Researcher: The target is a bacterial BolA family transcriptional regulator: MESRKEIIQQKLSVLNPHILEIIDQSANHVGHFDNHNNGESHFLLKIKADQLNILKSIEQHRLINDLLKDEFNKGLHALSIVIIK

The starting antibody Fv, numbered sequentially along each chain, is: VH: EVQLVQSGAEVKKPGASVKVSCKASGYGSIYQALHWVRQAPGQGLEWIGGILPQVGFTKYRQKFQGRVTMTADTSTSTVYMELSSLRSEDTAVYYCARFVRIIRSSGGVIYRAVWGQGTLVTVSS VL: DVQVTQSPSSLSASVGDRVTITCRSSQSLSDSNGKNYLSWYLHKPGKAPQLLIYEVSNRASGVPDRFSGSGSGTDFTLTISSLQPEDFATYYCMQKSDFPLTFGQGTKVEIK

This is the structural model for those sequences.
Amino acid sequence: MESRKEIIQQKLSVLNPHILEIIDQSANHVGHFDNHNNGESHFLLKIKADQLNILKSIEQHRLINDLLKDEFNKGLHALSIVIIK
Amino acid sequence: EVQLVQSGAEVKKPGASVKVSCKASGYGSIYQALHWVRQAPGQGLEWIGGILPQVGFTKYRQKFQGRVTMTADTSTSTVYMELSSLRSEDTAVYYCARFVRIIRSSGGVIYRAVWGQGTLVTVSS
Amino acid sequence: DVQVTQSPSSLSASVGDRVTITCRSSQSLSDSNGKNYLSWYLHKPGKAPQLLIYEVSNRASGVPDRFSGSGSGTDFTLTISSLQPEDFATYYCMQKSDFPLTFGQGTKVEIK
């Protein structure tokens, strides 16, 4: 069974990134109210892609969130996004 | 995505409009930018504009601003380029193109340029 | 928009000749990581453009090693070390460091 990190990596590959780093930050939220022991709930994404760099911030987030919408429905709780220019 | 397939040749009169389609095969195509490029007889390649279908973002070269419209039907993975107020100078072969960069698990990079077969648009009286 | 200008606009050469084509951009094509997004294409009448070189110096799949690219910042070069009969075509540089894309004016390589 693929991890959520692997699934996110596969889905984001369609953006043709030059840089794609996906960092599991779920451990930083141990003991938080909404931490359910399921892991893989909080990620930091660092991404550089030509087609993101021409978009406004809201469009960048819309594109990424739509690509990952099933993961948000399945337990991805938070995604921090750093767009690299 | 393996192929970009364009609609067939068009003959138009000055002042008319033309709408060229480009259908992408392959999953995920609505999240990738699609570009339109033309070549008039005896001229070089000229970028017209591009579209990111999922968000509807468009950018057009300034000289086409106001005459070109790019739209997408995400359910069919098809992009359209409409050029209005046609002039004889708009006679050209019109291409759609997509540039794909894949980072392989081994760390290597594959870069592909995928071009449609081209659509001849002839503007004559 | 970033303009790219090619030189020369045309040249005549014989099979076996070394051919050099230059491309100059109106502003640096380097990103924050030092990468330059400059590609070279070959184009023959009636065919779609064919990618030769991407990101300045990388050959596309199936492109012979007689094709090489170099440069950075604003100045870039395509070199054909030993011209072959199938290489008589028009060559374009294209920048994709900033959207929108821009092409050079083209360099026609003709048989002498």

Modeller: Every structure and effect on binding here comes from computation, not experiment.

Researcher: Is the VL P100R mutant a tighter or a looser binder than the start?

Modeller: Much tighter, by prediction, so it becomes the incumbent. Neither proline nor arginine at this CDR-L3 position makes a lasting contact with the target, so the contacts don't explain the gain. An effect on loop shape is possible.

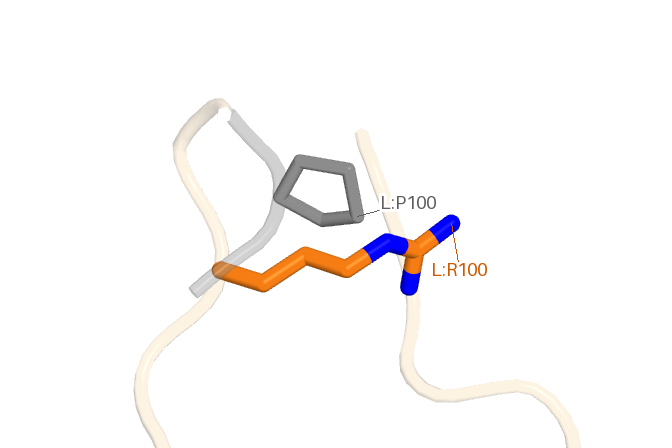
VL P100R is shown with the old side chain gray and the new one orange; target residues, blue in close-ups, are too distant to appear here. Dashes in these pictures mark polar contacts in a single prediction; the discussion ignores those that don't recur across predictions.

Researcher: What is the expected outcome of VL N33D + VL K96S?

Modeller: Probably unchanged binding, and the incumbent stays. In CDR-L3, VL Ser96 gives up the lysine's salt bridge to target Asp50. In CDR-L1, VL Asp33 rests against target Lys48, which the asparagine only grazed, and VL Ser32 gains a hydrogen bond to that lysine. However, VL Asp31 now lies near the like-charged target Asp50. Gains and losses may cancel.

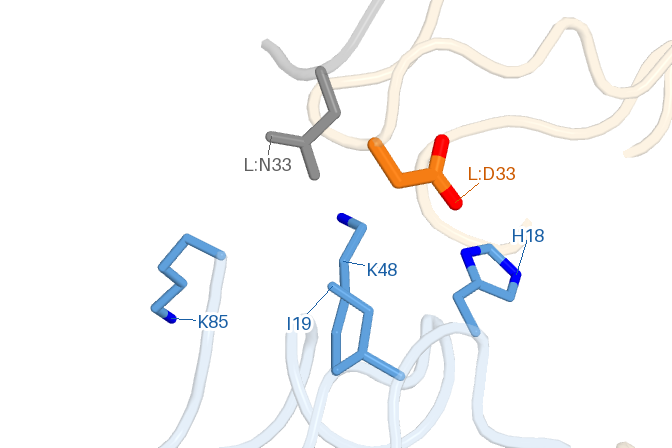
VL N33D is shown with target His18, Ile19, Lys48 and Lys85.

Researcher: Does VH F57A + VL K96S reduce binding?

Modeller: No, predicted binding increases, and both changes are kept. In CDR-H2, VH Ala57 only brushes target Ile54 and Leu55, where the phenylalanine packed, and VL Ser96 again loses the salt bridge. Other contacts shift: VH Lys59 meets target Ile54, VH Val55 trades target Leu63 for Glu59, and VL Asn33 hydrogen-bonds to the target His18 backbone. Smaller side chains may let the interface resettle, but neither change can be credited alone.

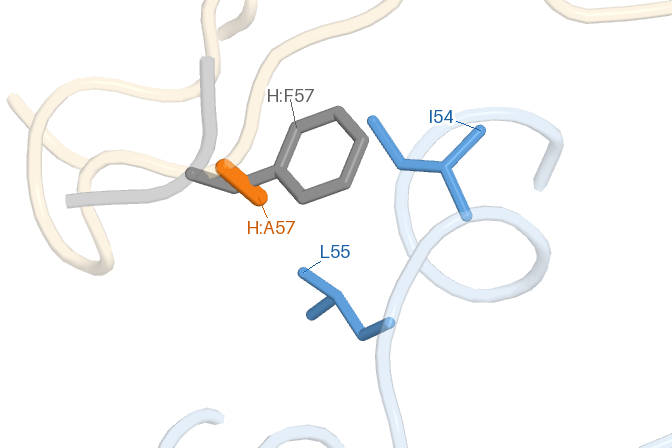
VH F57A is shown with target Ile54 and Leu55.

Researcher: Is VL D31R tighter or looser than the incumbent?

Modeller: Much looser in the model, so it is dropped. The CDR-L1 aspartate forms a salt bridge with target Lys48, whereas arginine finds no stable partner. Reversing the charge beside that lysine probably costs more than a new hydrogen bond from VL Tyr37 to target His18 returns.

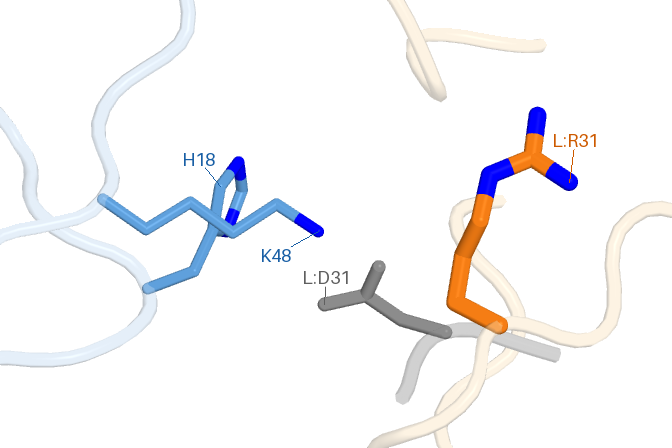
VL D31R is shown with target His18 and Lys48.

Researcher: What should we expect from VH R101G + VL Y37I?

Modeller: Greatly diminished predicted binding; the incumbent stands. In CDR-H3, VH Arg101 lies against target Asn16 and hydrogen-bonds to the target Pro17 backbone. Glycine retains only the main-chain bond to Asn16. In CDR-L1, VL Ile37 still contacts target His18, as the tyrosine did, but VL Asn33 loses its bond there. The missing arginine side chain is a plausible cause, though either change could contribute.

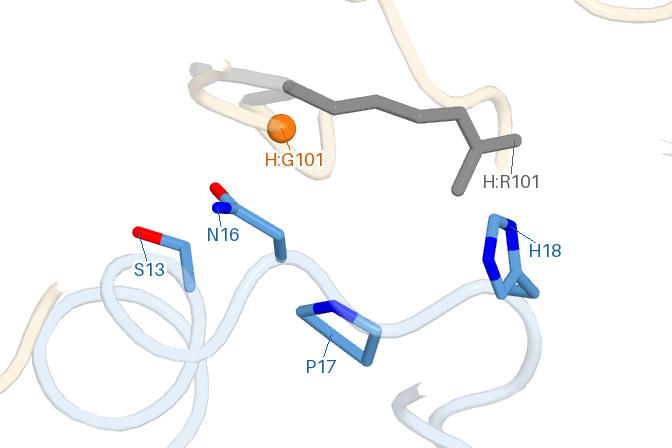
VH R101G is shown with target Ser13, Asn16, Pro17 and His18.

Researcher: Does VH R101N + VL Y37S reduce binding?

Modeller: Yes, a large reduction is predicted, and neither is kept. VH Asn101 adds a hydrogen bond to the target Asn16 backbone but loses the one to Pro17, while VL Ser37 lets go of target His18. These shorter polar side chains seem unable to replace the reach of arginine and the ring of tyrosine together.

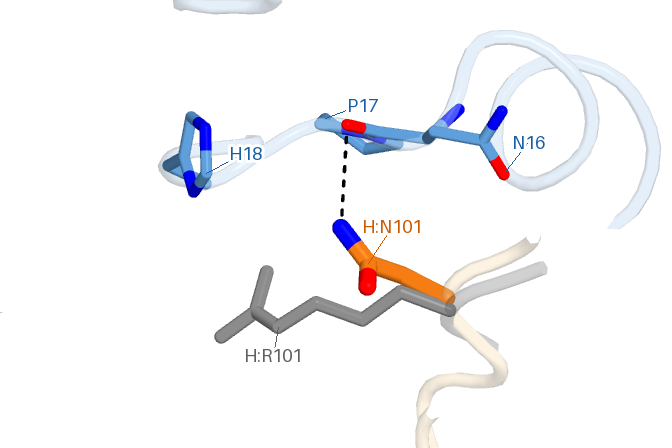
VH R101N is shown with target Asn16, Pro17 and His18.

Researcher: Is the VH R101L + VL S97Q mutant tighter or looser?

Modeller: Far looser, as computed, and it is set aside. Leucine cannot make arginine's side-chain hydrogen bonds, and VL Ser97 in CDR-L3 only skimmed target His18 and Asp50. The mutant's placement on the target is too uncertain to describe new contacts.

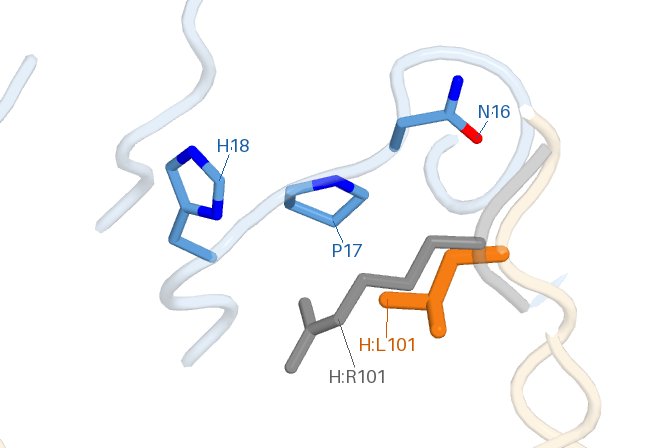
VH R101L is shown with target Asn16, Pro17 and His18.

Researcher: What is the expected outcome of VH S29D + VH R104F?

Modeller: Diminished binding is expected, so the incumbent remains. VH position 29 in CDR-H1 has no persistent contact either way. In CDR-H3, VH Phe104 just reaches target Gln9, whereas the arginine had no regular partner. VH Gln54 even regains a hydrogen bond to target Asp66, so the contacts leave this loss unexplained.

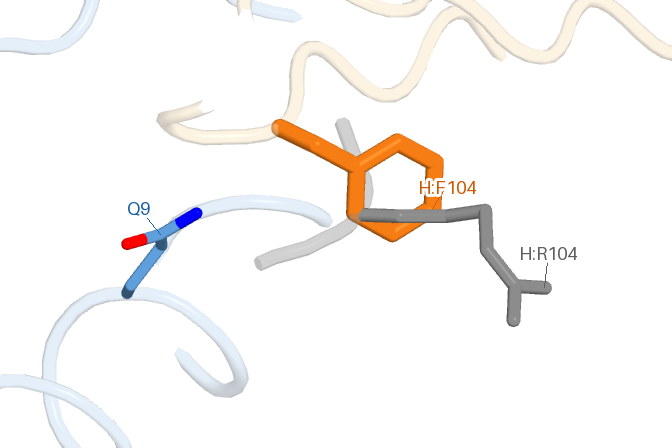
VH R104F is shown with target Gln9.

Researcher: Does VH Q32H + VL Y37Q weaken binding?

Modeller: Yes, sharply in the prediction, and both are dropped. VH His32 in CDR-H1 keeps the glutamine's packing against target Val14 and adds a hydrogen bond to its backbone. VL Gln37 still meets target His18, but the salt bridge from VL Asp31 to target Lys48 disappears. Perhaps the tyrosine helps position CDR-L1, although its effect isn't isolated.

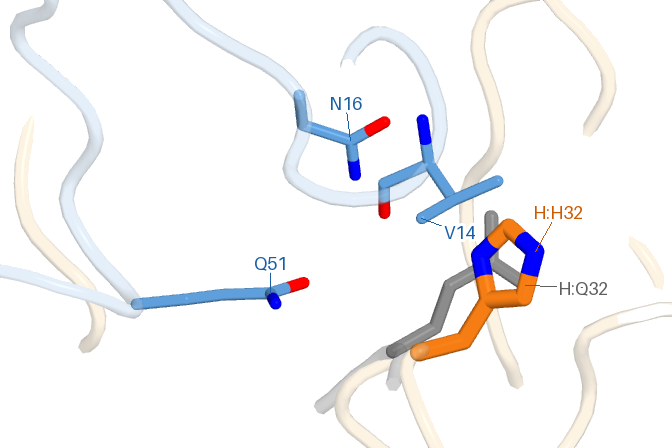
VH Q32H is shown with target Val14, Asn16 and Gln51.

Researcher: Does VH V55N + VH R104F bind more tightly or more loosely?

Modeller: Much more loosely, by prediction; the incumbent holds. VH Val55 in CDR-H2 sits against target Leu55 and Glu59, while asparagine keeps only a glancing contact with Leu55. A polar amide probably suits that leucine poorly. VH Phe104 again grazes target Gln9 and may share the blame.

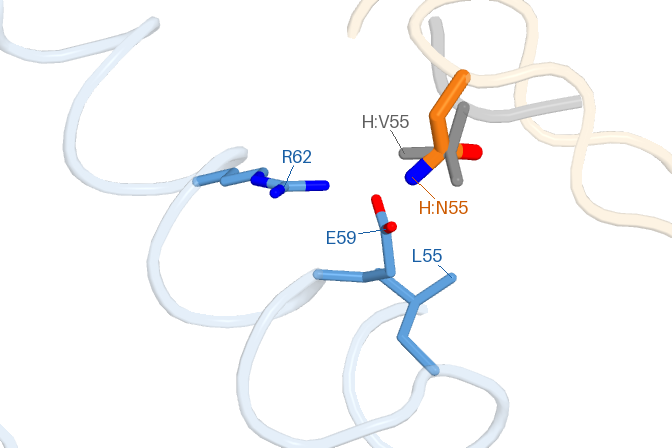
VH V55N is shown with target Leu55, Glu59 and Arg62.

Researcher: What is expected of VH A33G + VL D31T?

Modeller: Much weaker modelled binding, so neither carries forward. VH Gly33 in CDR-H1 keeps the backbone hydrogen bond to target Gln51 but loses the alanine's packing there. VL Thr31 forfeits the salt bridge to target Lys48, and VL Asn33 loses its bond to target His18. This again suggests the salt bridge matters, though the missing methyl may count too.

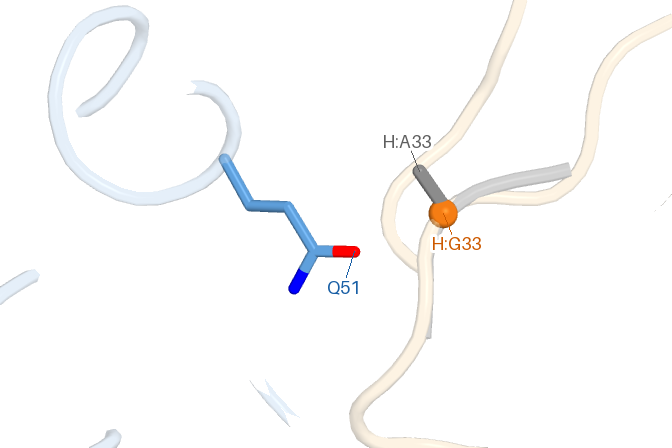
VH A33G is shown with target Gln51.

Researcher: Does VL S96D reduce binding?

Modeller: No, predicted binding holds, and the incumbent keeps its serine. Both side chains make only marginal contact with target His18 and Asp50, perhaps too little for the added negative charge to matter.

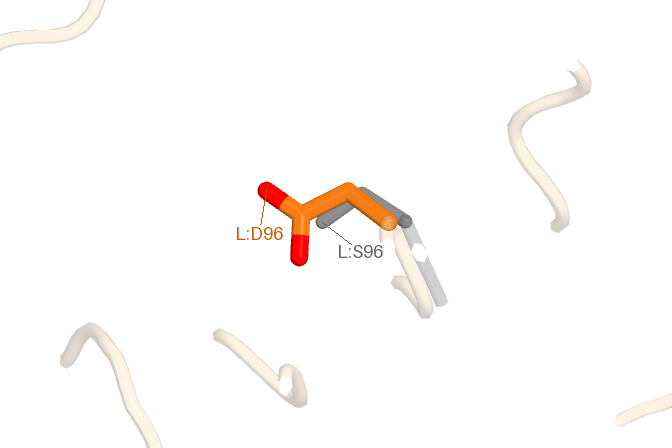
VL S96D is shown with no target residue near enough to draw.

Researcher: Is VH Y31N + VL D98E tighter or looser than the incumbent?

Modeller: Far looser in the model, and it is discarded. VH Tyr31 in CDR-H1 lies against target Leu63, Asp66 and Leu67 and hydrogen-bonds to Asp66. Asparagine abandons that helical patch, touching target Val14 and keeping the backbone bond to Gln51. VL position 98 in CDR-L3 only skims target Asp50 with either acid, so the lost tyrosine is the likelier, though unproven, cause.

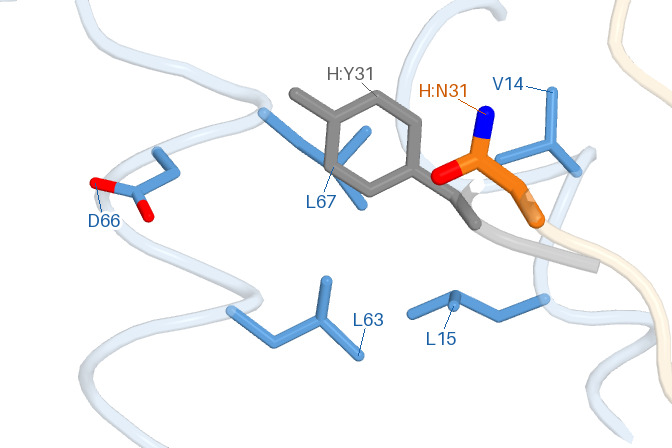
VH Y31N is shown with target Val14, Leu15, Leu63, Asp66 and Leu67.

Researcher: What is the expected outcome of VL D98G?

Modeller: Binding is expected to stay about level, so it isn't adopted. Glycine, like aspartate, hardly meets target Asp50, suggesting that this side chain contributes little.

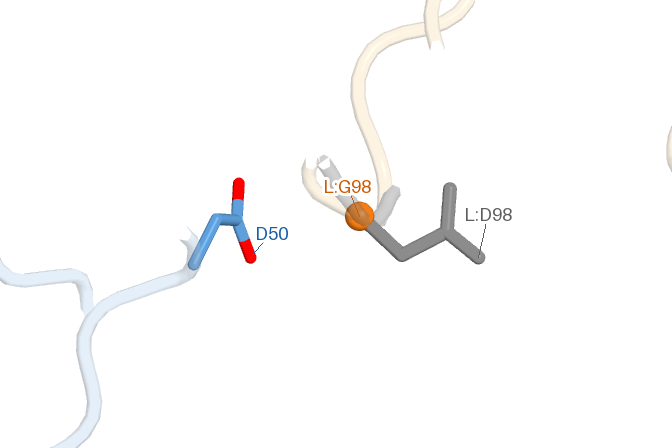
VL D98G is shown with target Asp50.

Researcher: Does VH I30T + VL N33D reduce binding?

Modeller: No, it increases predicted binding and becomes the incumbent. VL Asp33 exchanges the hydrogen bond to the target His18 backbone for packing against Ile19. VH position 30 in CDR-H1 makes no sustained contact before or after. Elsewhere, VH Tyr31 gains contact with target Val14, VH Arg101 with target His18, and the VH Ile103 backbone bonds to target Gln9. The benefit may be indirect, and it can't be assigned to either change.

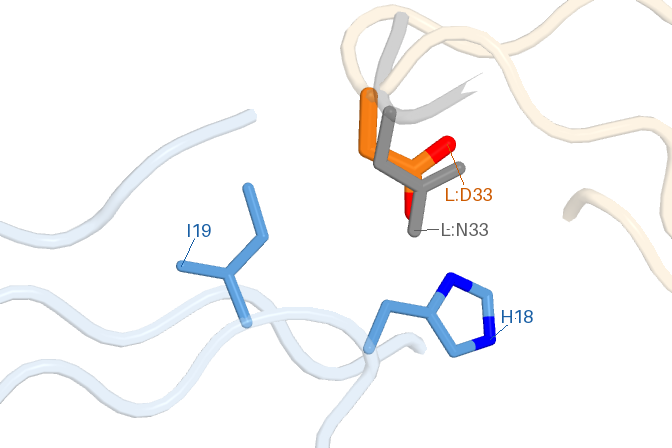
VL N33D is shown with target His18 and Ile19.

Researcher: Which design is best overall?

Modeller: This incumbent, carrying VH I30T + VH F57A + VL N33D + VL K96S + VL P100R, is predicted to bind far better than the start, with a confidently modelled interface. Its sequence is: VH: EVQLVQSGAEVKKPGASVKVSCKASGYGSTYQALHWVRQAPGQGLEWIGGILPQVGATKYRQKFQGRVTMTADTSTSTVYMELSSLRSEDTAVYYCARFVRIIRSSGGVIYRAVWGQGTLVTVSS VL: DVQVTQSPSSLSASVGDRVTITCRSSQSLSDSDGKNYLSWYLHKPGKAPQLLIYEVSNRASGVPDRFSGSGSGTDFTLTISSLQPEDFATYYCMQSSDFRLTFGQGTKVEIK

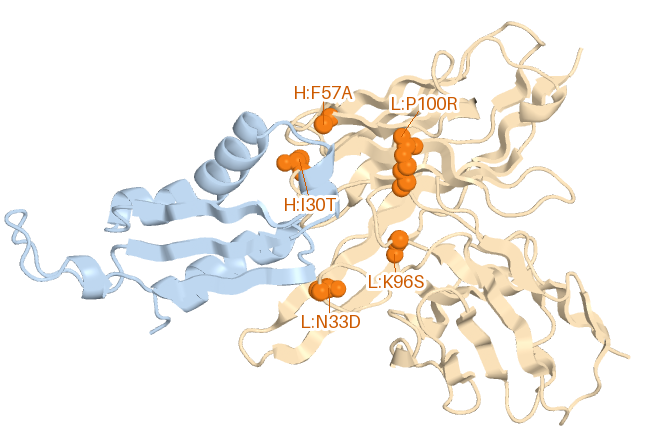
The final complex shows the target in pale blue, the binder in pale orange and the side chains that differ from the start as orange spheres.

Researcher: What does this target want from a binder?

Modeller: The predictions favor an acid at VL 31 to pair with target Lys48. Mostly on evidence from paired changes, they also favor a long hydrogen-bonding arginine at VH 101 and an aromatic tyrosine at VL 37 along target Asn16 to His18, tyrosine at VH 31 against target Leu63, Asp66 and Leu67, and a small hydrophobic residue at VH 55 beside target Leu55. Backbone bonds to target Asn16 and Gln51, and packing from VH Leu52, VH Ile103 and VL Phe99, support these contacts.

They prefer arginine to proline at VL 100, small residues at VH 57 and VL 96 together, and VH Thr30 with VL Asp33. VL 96 and 98 tolerate some variation. They argue against a positive charge at VL 31, a polar amide at VH 55, and shortening VH Arg101, VH Tyr31 or VL Tyr37.